# Designing a minibinder for the sulfur carrier protein ThiS

The target is the sulfur carrier protein ThiS from Myxococcota.

Target sequence: MRATVCRALRVALGSHPACAASGSAFEYVPPVPTIVLNGEPQTIADGQTVAALLQQLGLDSRQVAVERNRDIVPRAEHGRTVLAEGDQLEVVTFVGGG

Starting binder sequence: MSEESKRLLAFIKGGISRLASLYKEALERGDEEEAFRIAKDLMALIRMASESGDKRLVREVAEELERKLRENGVSMEEFIDFLHYMAQ

A model of the two together, with the target as the first chain:
């Protein structure tokens, strides 16, 4: 049963001798969580919160509005809103006089 | 920028100009629920730019939003604070 994924990969990539020669059980590697941030794919840590993402970006929660999946995330919820695979985020920040 | 992006930018700029004026008017008459609906419509215009996949378009739309809010006497900080106040 686990060999089914290896067969599918062989069909997609062509009959690759290295894949066919592997007699071991296939390894499933879960996809790394990815969100769309301001229209761009962004890899995130498993369990990463909105607050942690903002800190990683150097952004202050007091100076941003975050829309997650078309809903505004209240500032008080940034620290407990966990991002999930496929989340659509719009982050709008105060850009002090350019 | 592609011709399609230029047309989208023009559409979004027109929307921002109108909505920023209506937003200020709603605030002036104390209609916070109307102002919140308009603020969410402004956020939706930014989302439309993001969905295009054109980074220059996103930047230009964000700058236009700030500019039009400022022309109507609303700082970006005030706008962001209002969104949070209403979303609670």
């Amino acid at each position: 049963m686990r060999a089914t994924v290896c067969r599918a990969l062989r069909v997609a990539l062509g009959s690759h001798p290295a894949c066919a020669a592997s007699g071991s059980a296939f390894e499933y590697v879960p996809p790394v969580p990815t969100i769309v941030l301001n229209g761009e794919p962004q890899t995130i840590a498993d369990g990463q919160t909105v607050a942690a993402l903002l800190q990683q970006l150097g952004l202050d929660s007091r100076q941003v509005a975050v829309e997650r999946n078309r809903d505004i995330v209240p500032r008080a919820e940034h620290g407990r809103t966990v991002l999930a695979e496929g989340d659509q985020l719009e982050v709008v920040t105060f850009v002090g006089g350019g | 920028m592609s011709e399609e992006s230029k047309r989208l930018l023009a559409f979004i700029k027109g929307g921002i100009s109108r909505l920023a004026s209506l937003y200020k008017e709603a605030l002036e008459r104390g209609d916070e629920e109307e102002a919140f609906r308009i603020a969410k419509d402004l956020m939706a215009l930014i989302r439309m730019a993001s969905e295009s996949g054109d980074k220059r378009l996103v930047r230009e739309v964000a700058e236009e939003l700030e500019r039009k809010l400022r022309e109507n006497g609303v700082s970006m900080e005030e706008f962001i604070d209002f969104l949070h106040y209403m979303a609670q």

All structures and changes in binding described here come from computation rather than measurement.

## Contacts with target E40, R75 and F94

In the K55→R variant, the interaction with the target is predicted to be preserved relative to the reference, the best design so far, which at first is the starting binder. K55, on binder helix 3, lies against target E40 and forms a salt bridge with it. Arginine gives up the close packing but keeps the bridge, so either positive side chain appears to serve. The reference is unchanged.

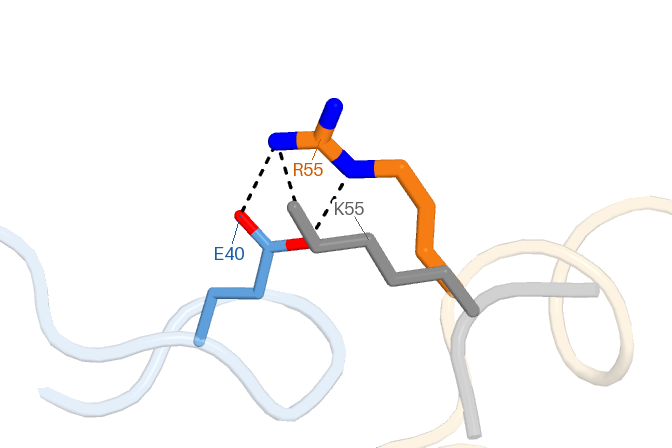
K55→R beside target E40, with the old side chain in gray, the new one in orange and target residues in blue. Each close-up shows one of several predicted models, with close polar atoms joined by dashes; the text counts only contacts that most of the models share.

With K55→Y installed, the design is expected to prove an inferior binder. Tyrosine has no positive charge to offer target E40, and the design cannot be placed on the target with confidence. Since arginine is tolerated, the loss of a flexible, charged side chain is a likely cause.

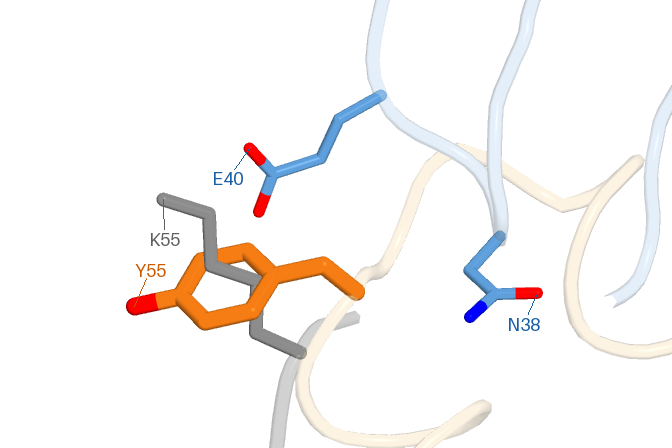
K55→Y with target N38 and E40.

Consider H84→W, which is predicted to worsen binding greatly. H84, on binder helix 4, hydrogen-bonds to the backbone of target V64 and R75 and rests against R75. The variant yields no reliable model of the complex. Backbone hydrogen bonds demand precise geometry, and the much larger indole ring probably cannot fit while making them.

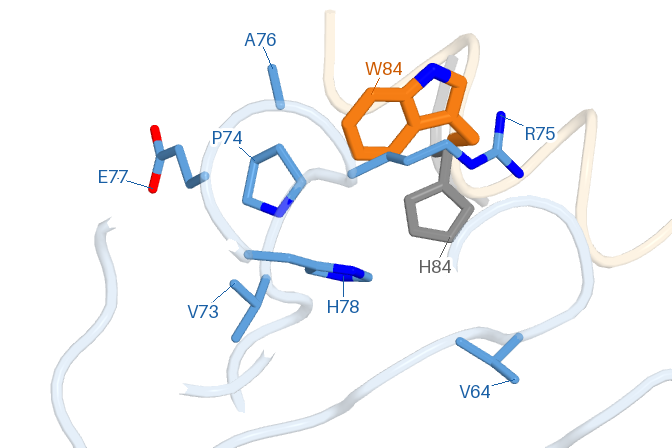
H84→W overlaid on the reference pose, near target V64 and V73 through H78.

In the M76→I variant, the modelled interaction is severely weakened. M76, also on helix 4, leans on the aromatic ring of target F94, and after the swap the binding mode is uncertain. Both side chains are hydrophobic, so shape may be the issue: methionine is long and pliable, whereas isoleucine is shorter and branches next to the backbone.

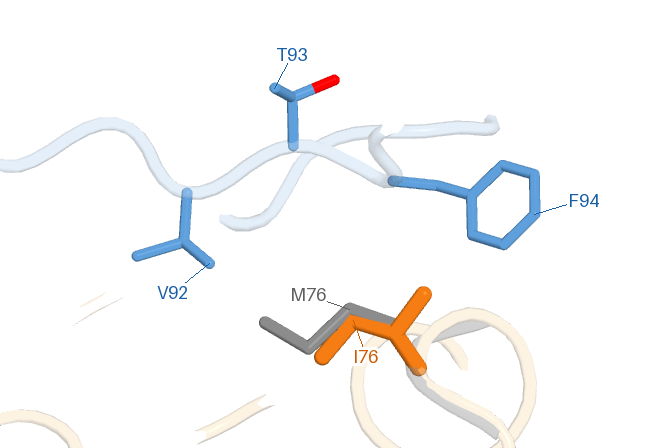
M76→I overlaid on the reference pose, with target V92, T93 and F94.

## Helix 2 facing target E67 and E90

With R47→Y installed, the design is predicted to be a far poorer binder. R47, on binder helix 2, forms a salt bridge with target E67 and lies along target R70 and E90, despite sharing the charge of R70. Tyrosine offers bulk but cannot replace the salt bridge, which may be why no dependable pose emerges.

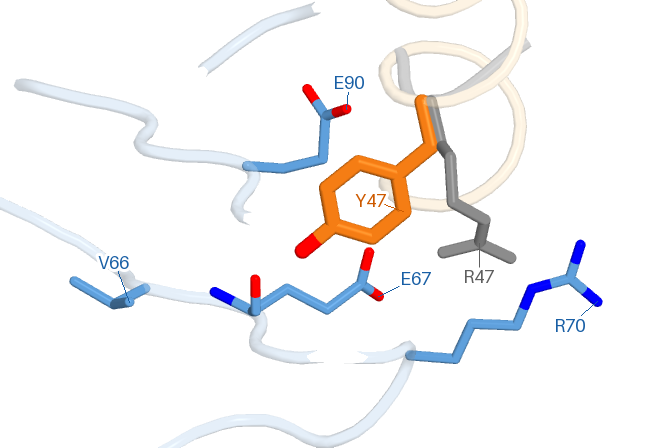
R47→Y overlaid on the reference pose, with target V66, E67, R70 and E90.

Consider R47→E, which sharply reduces predicted binding. Reversing the charge could in principle relieve repulsion from target R70, but it also sets a carboxylate near target E67 and E90. The placement of the binder again becomes uncertain, suggesting that these acidic residues matter more than the neighboring arginine.

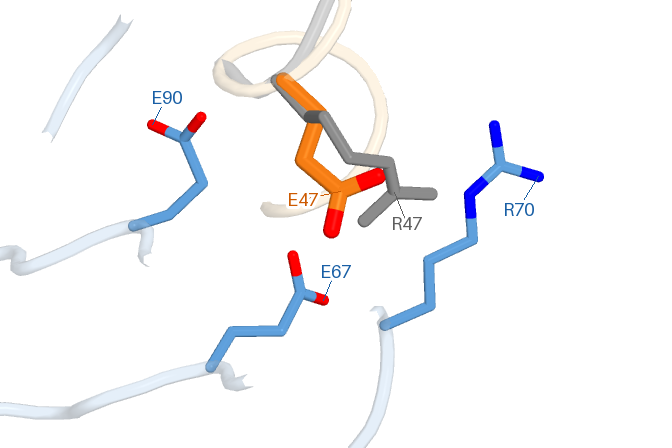
R47→E overlaid on the reference pose, with target E67, R70 and E90.

In the I46→V variant, the computed interaction is essentially preserved. I46, on helix 2, only grazes target E90 and V92, and valine does the same. Trimming one carbon from such a marginal contact seems to cost little. The reference keeps isoleucine.

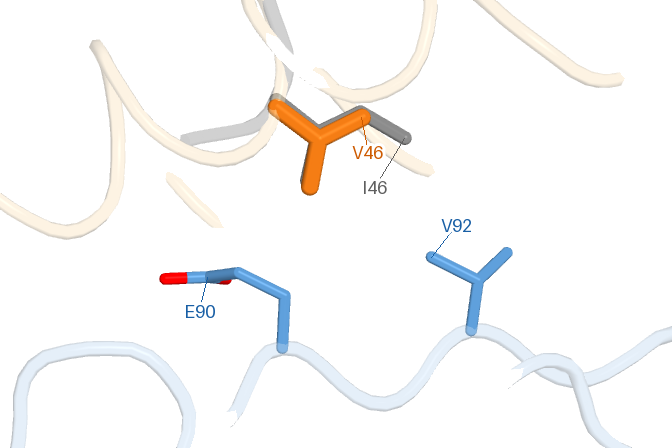
I46→V with target E90 and V92.

## Contacts with target V95, I72 and N38

With E66→A installed, the design is expected to prove an equivalent binder. E66, on binder helix 3, brushes target V95, while alanine makes no lasting contact. A carboxylate gains little from a hydrophobic neighbor, so there is probably little to lose. The swap is not carried forward.

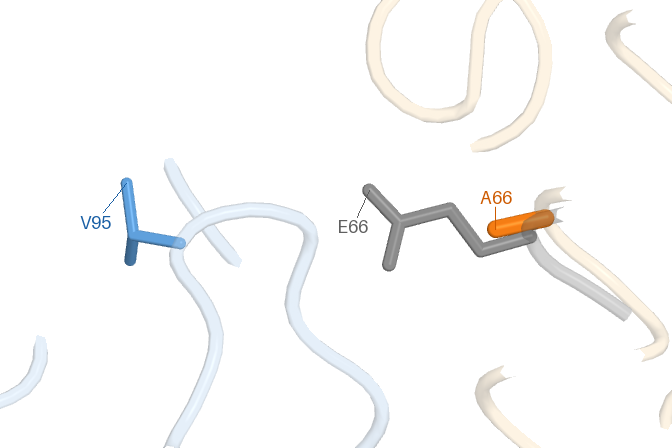
E66→A near target V95.

Consider L83→A, which is predicted to damage binding badly. L83, on helix 4, makes a hydrophobic contact with target I72. The alanine design has no well-defined position on the target. Unlike the previous truncation, this one removes a matched nonpolar contact, and a methyl group is presumably too short to maintain it.

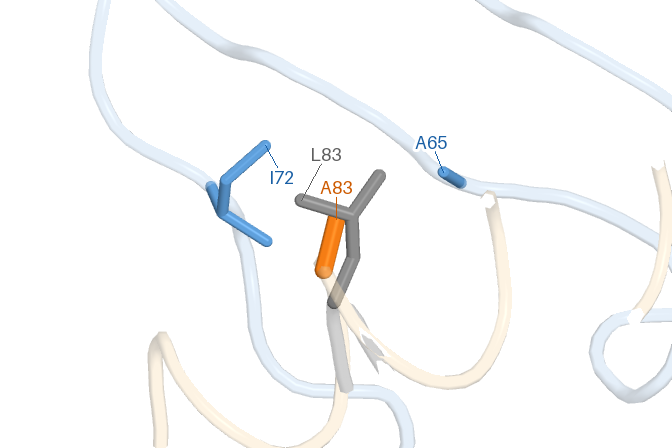
L83→A overlaid on the reference pose, with target A65 and I72.

In the S50→Y variant, the predicted interaction is greatly weakened. S50, on helix 2, sits against target N38 and hydrogen-bonds to target E90. No trustworthy complex is obtained with tyrosine. It too carries a hydroxyl, but at the far end of a ring, so it probably overshoots E90 and crowds a space suited to serine.

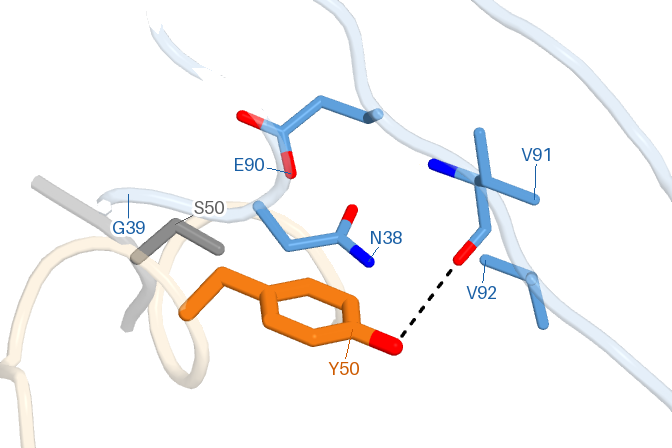
S50→Y with target N38, G39, E90, V91 and V92.

## Around the target strand bearing V92

With A62→H installed, the design is predicted to be a far superior binder. A62, on binder helix 3, makes no persistent contact, whereas histidine reaches target V92. Other contacts also appear: binder I46 settles against target E90, and binder I80 against V92. The ring seems to fill vacant space beside an exposed hydrophobic side chain and help its neighbors close in. This design becomes the reference, and all later designs carry H62.

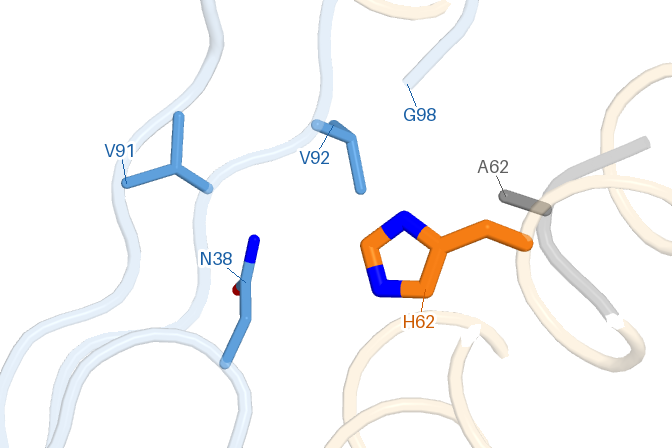
A62→H with target N38, V91, V92 and G98.

Consider R47→L, which lowers computed binding steeply. Leucine contacts target E90 and V92, but the salt bridge to target E67 is gone and the binder shifts. Binder F36 and K40 now meet target I72, and binder M43 meets target A65. Meanwhile, binder I46 loses its packing with E90, and binder S50 loses both its contact with target N38 and its hydrogen bond to E90. Aromatic, acidic and aliphatic replacements have all fared badly, which suggests that the positive charge of R47 helps hold helix 2 in register.

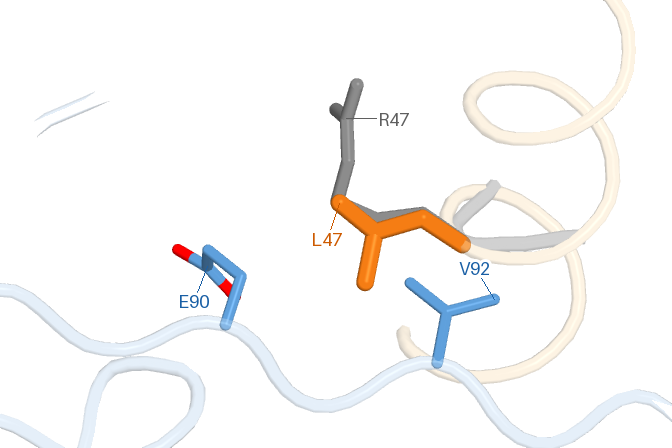
R47→L with target E90 and V92, the reference binder overlaid on the variant's pose.

In the I80→F variant, the interaction is predicted to be much weaker. I80, on helix 4, nestles among target V64, A65, V92 and T93. Phenylalanine keeps these partners and adds target Q63 and F94, while binder I46 trades target E90 for V92. The contacts alone do not explain the loss. The rigid ring may fit the site poorly, and touching more of the target is no guarantee of a better design.

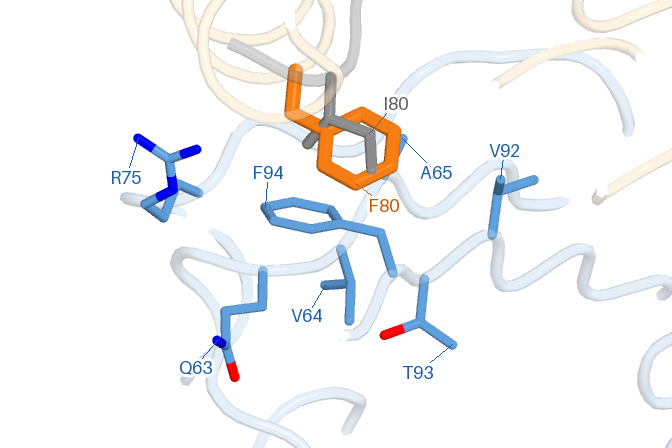
I80→F among target Q63, V64, A65, R75, V92, T93 and F94.

With V58→P installed, the design is expected to prove an inferior binder. Valine and proline both make only glancing contact with target N38, and binder H62 even gains a hydrogen bond to the backbone of target T93. The cost may instead lie within the binder: position 58 is in helix 3, and proline lacks the amide hydrogen that helical hydrogen bonding uses.

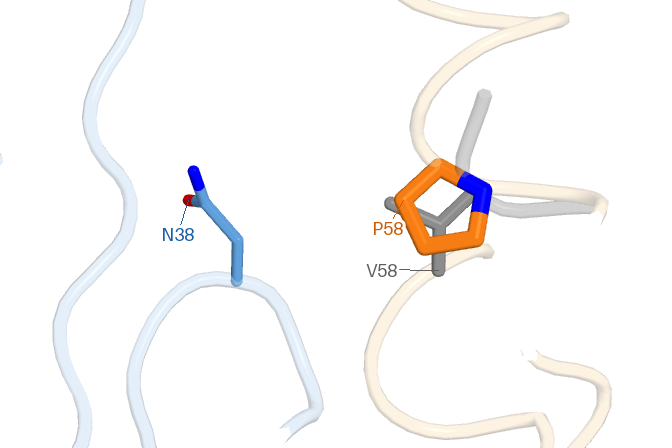
V58→P beside target N38.

## The target-facing sides of helices 4 and 2

Consider H84→N, which improves predicted binding. Asparagine retains the hydrogen bonds that histidine makes to the backbone of target V64 and R75, along with the contact against R75. Nearby, binder I80 now reaches target Q63 and F94, and binder L83 reaches target A65. A compact amide may let helix 4 sit closer while preserving its polar anchor, a reading consistent with the poor result for tryptophan. This design, carrying H62 and N84, becomes the reference.

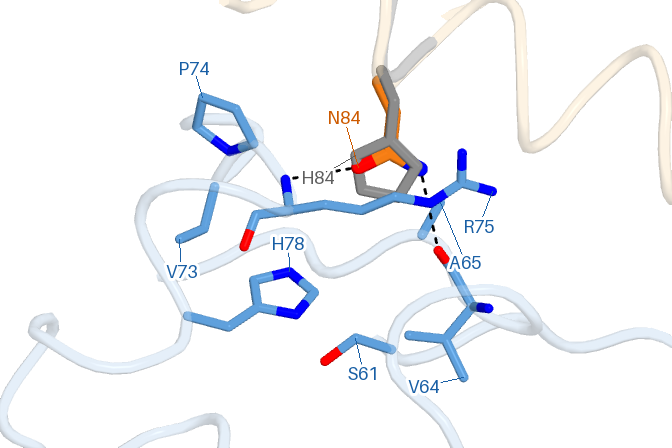
H84→N with target S61, V64, A65, V73, P74, R75 and H78.

In the I46→L variant, the modelled interaction is preserved. Leucine, like isoleucine, just skims target E90 and V92. Binder S50 gains a hydrogen bond to the backbone of target G39, but with no clear benefit overall, and the reference stands.

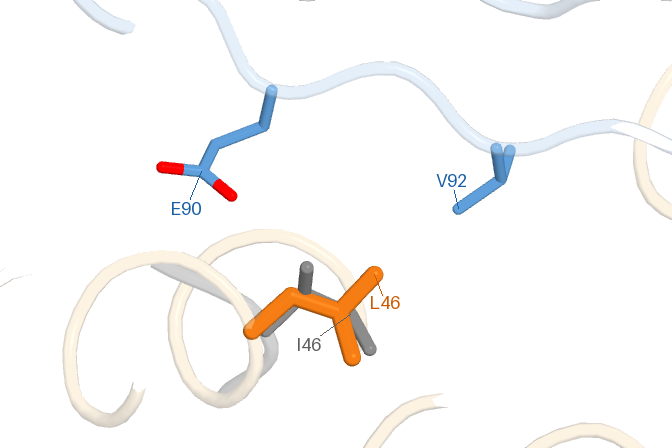
I46→L with target E90 and V92.

With I46→V installed, this time alongside H62 and N84, the design is again predicted to be an equivalent binder. Its contact with target E90 and V92 stays slight. Binder K55 forms a salt bridge with target E40 that the current reference lacks, without a noticeable gain. Position 46 appears indifferent among these aliphatic side chains, and isoleucine remains.

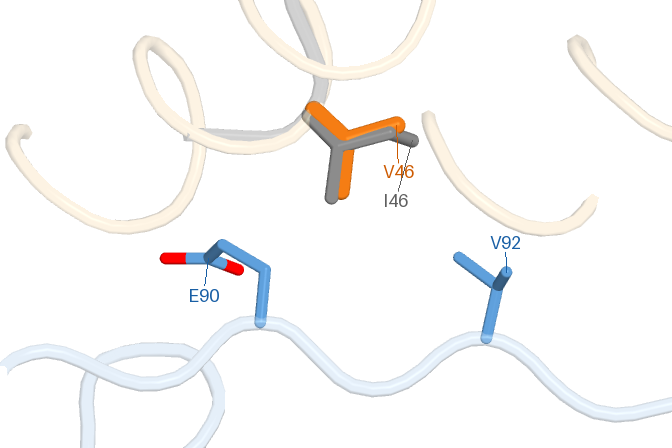
I46→V in the later reference, with target E90 and V92.

Consider L83→Y, which is expected to worsen binding. Tyrosine keeps the contacts of leucine with target A65 and I72 and adds a hydrogen bond to target E67. Binder F36 also reaches I72, and binder E51 forms a salt bridge with target R70. Helix 4, however, loosens: I80 leaves target Q63, N84 loses its hydrogen bond to the backbone of target R75, and A87 leaves target P74. The larger ring may push the helix out of its seat. With alanine also disfavored, this site seems to need an intermediate size.

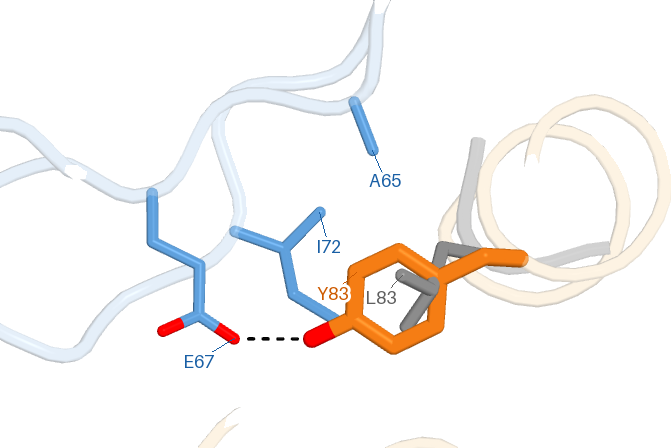
L83→Y with target A65, E67 and I72.

In the I80→D variant, the predicted interaction is drastically weakened. In the reference, I80 is surrounded by target Q63, V64, A65, V92, T93 and F94. With aspartate, no convincing bound arrangement is found. Burying a carboxylate in this largely nonpolar site would strip it of water with little compensation. Together with the phenylalanine result, this points to a need for both hydrophobicity and the appropriate shape.

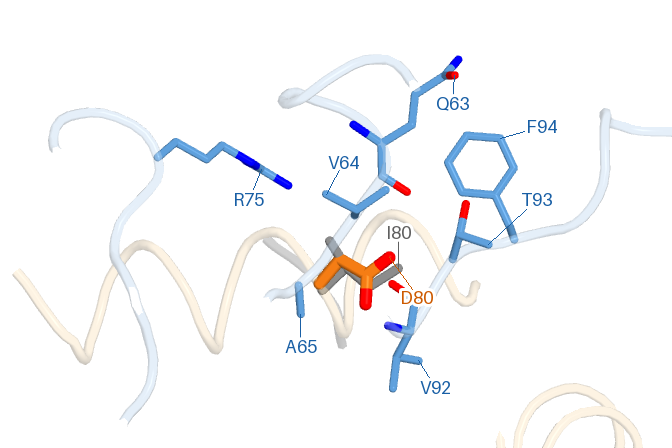
I80→D with target Q63, V64, A65, R75, V92, T93 and F94.

## What ThiS asks of a binder

The best design carries A62→H and H84→N. It is predicted to bind far better than the starting binder, and its interface is modelled with confidence.

Final binder sequence: MSEESKRLLAFIKGGISRLASLYKEALERGDEEEAFRIAKDLMALIRMASESGDKRLVREVHEELERKLRENGVSMEEFIDFLNYMAQ

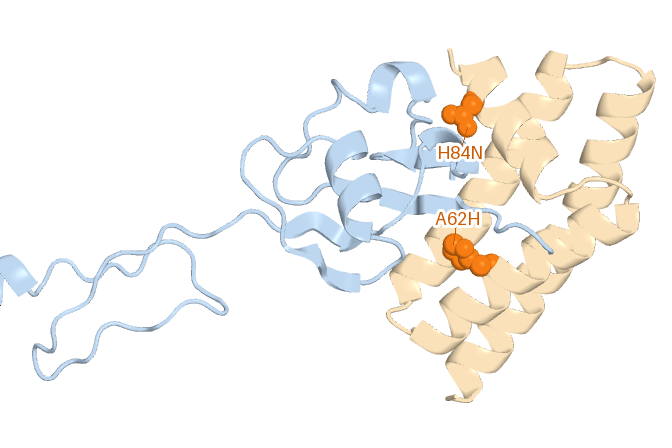
The final complex, with the target in pale blue, the binder in pale orange and the side chains that differ from the start as orange spheres.

The predictions favor a closely fitted hydrophobic face on binder helix 4. Flexible M76 covers target V92 and F94, branched I80 fills the site between the target segments Q63 to A65 and V92 to F94, and L83 meets target A65 and I72. From helix 3, H62 adds a ring against V92, the swap with the largest predicted gain. Binder M43, against target E67 and V92, and binder A87, against target I72 and P74, extend the surface, although neither is varied here.

Around that face, the predictions favor well-placed polar groups on the binder: a compact hydrogen-bonding side chain at 84 for the backbone of target V64 and R75, arginine at 47 for target E67, and a small hydroxyl at 50 for target E90. Lysine or arginine suits position 55, beside target E40. Binder D81 pairs with target R75, but its contribution is untested. Binder positions 46 and 66 tolerate the swaps tried.

The predictions disfavor aromatic bulk at binder positions 47, 50, 55, 80 and 83, tryptophan at 84, loss of the positive charge at 47, a buried acid at 80, shorter side chains at 76 and 83, and proline at 58. An added contact seems most useful when it fills empty space and leaves the existing anchors in place.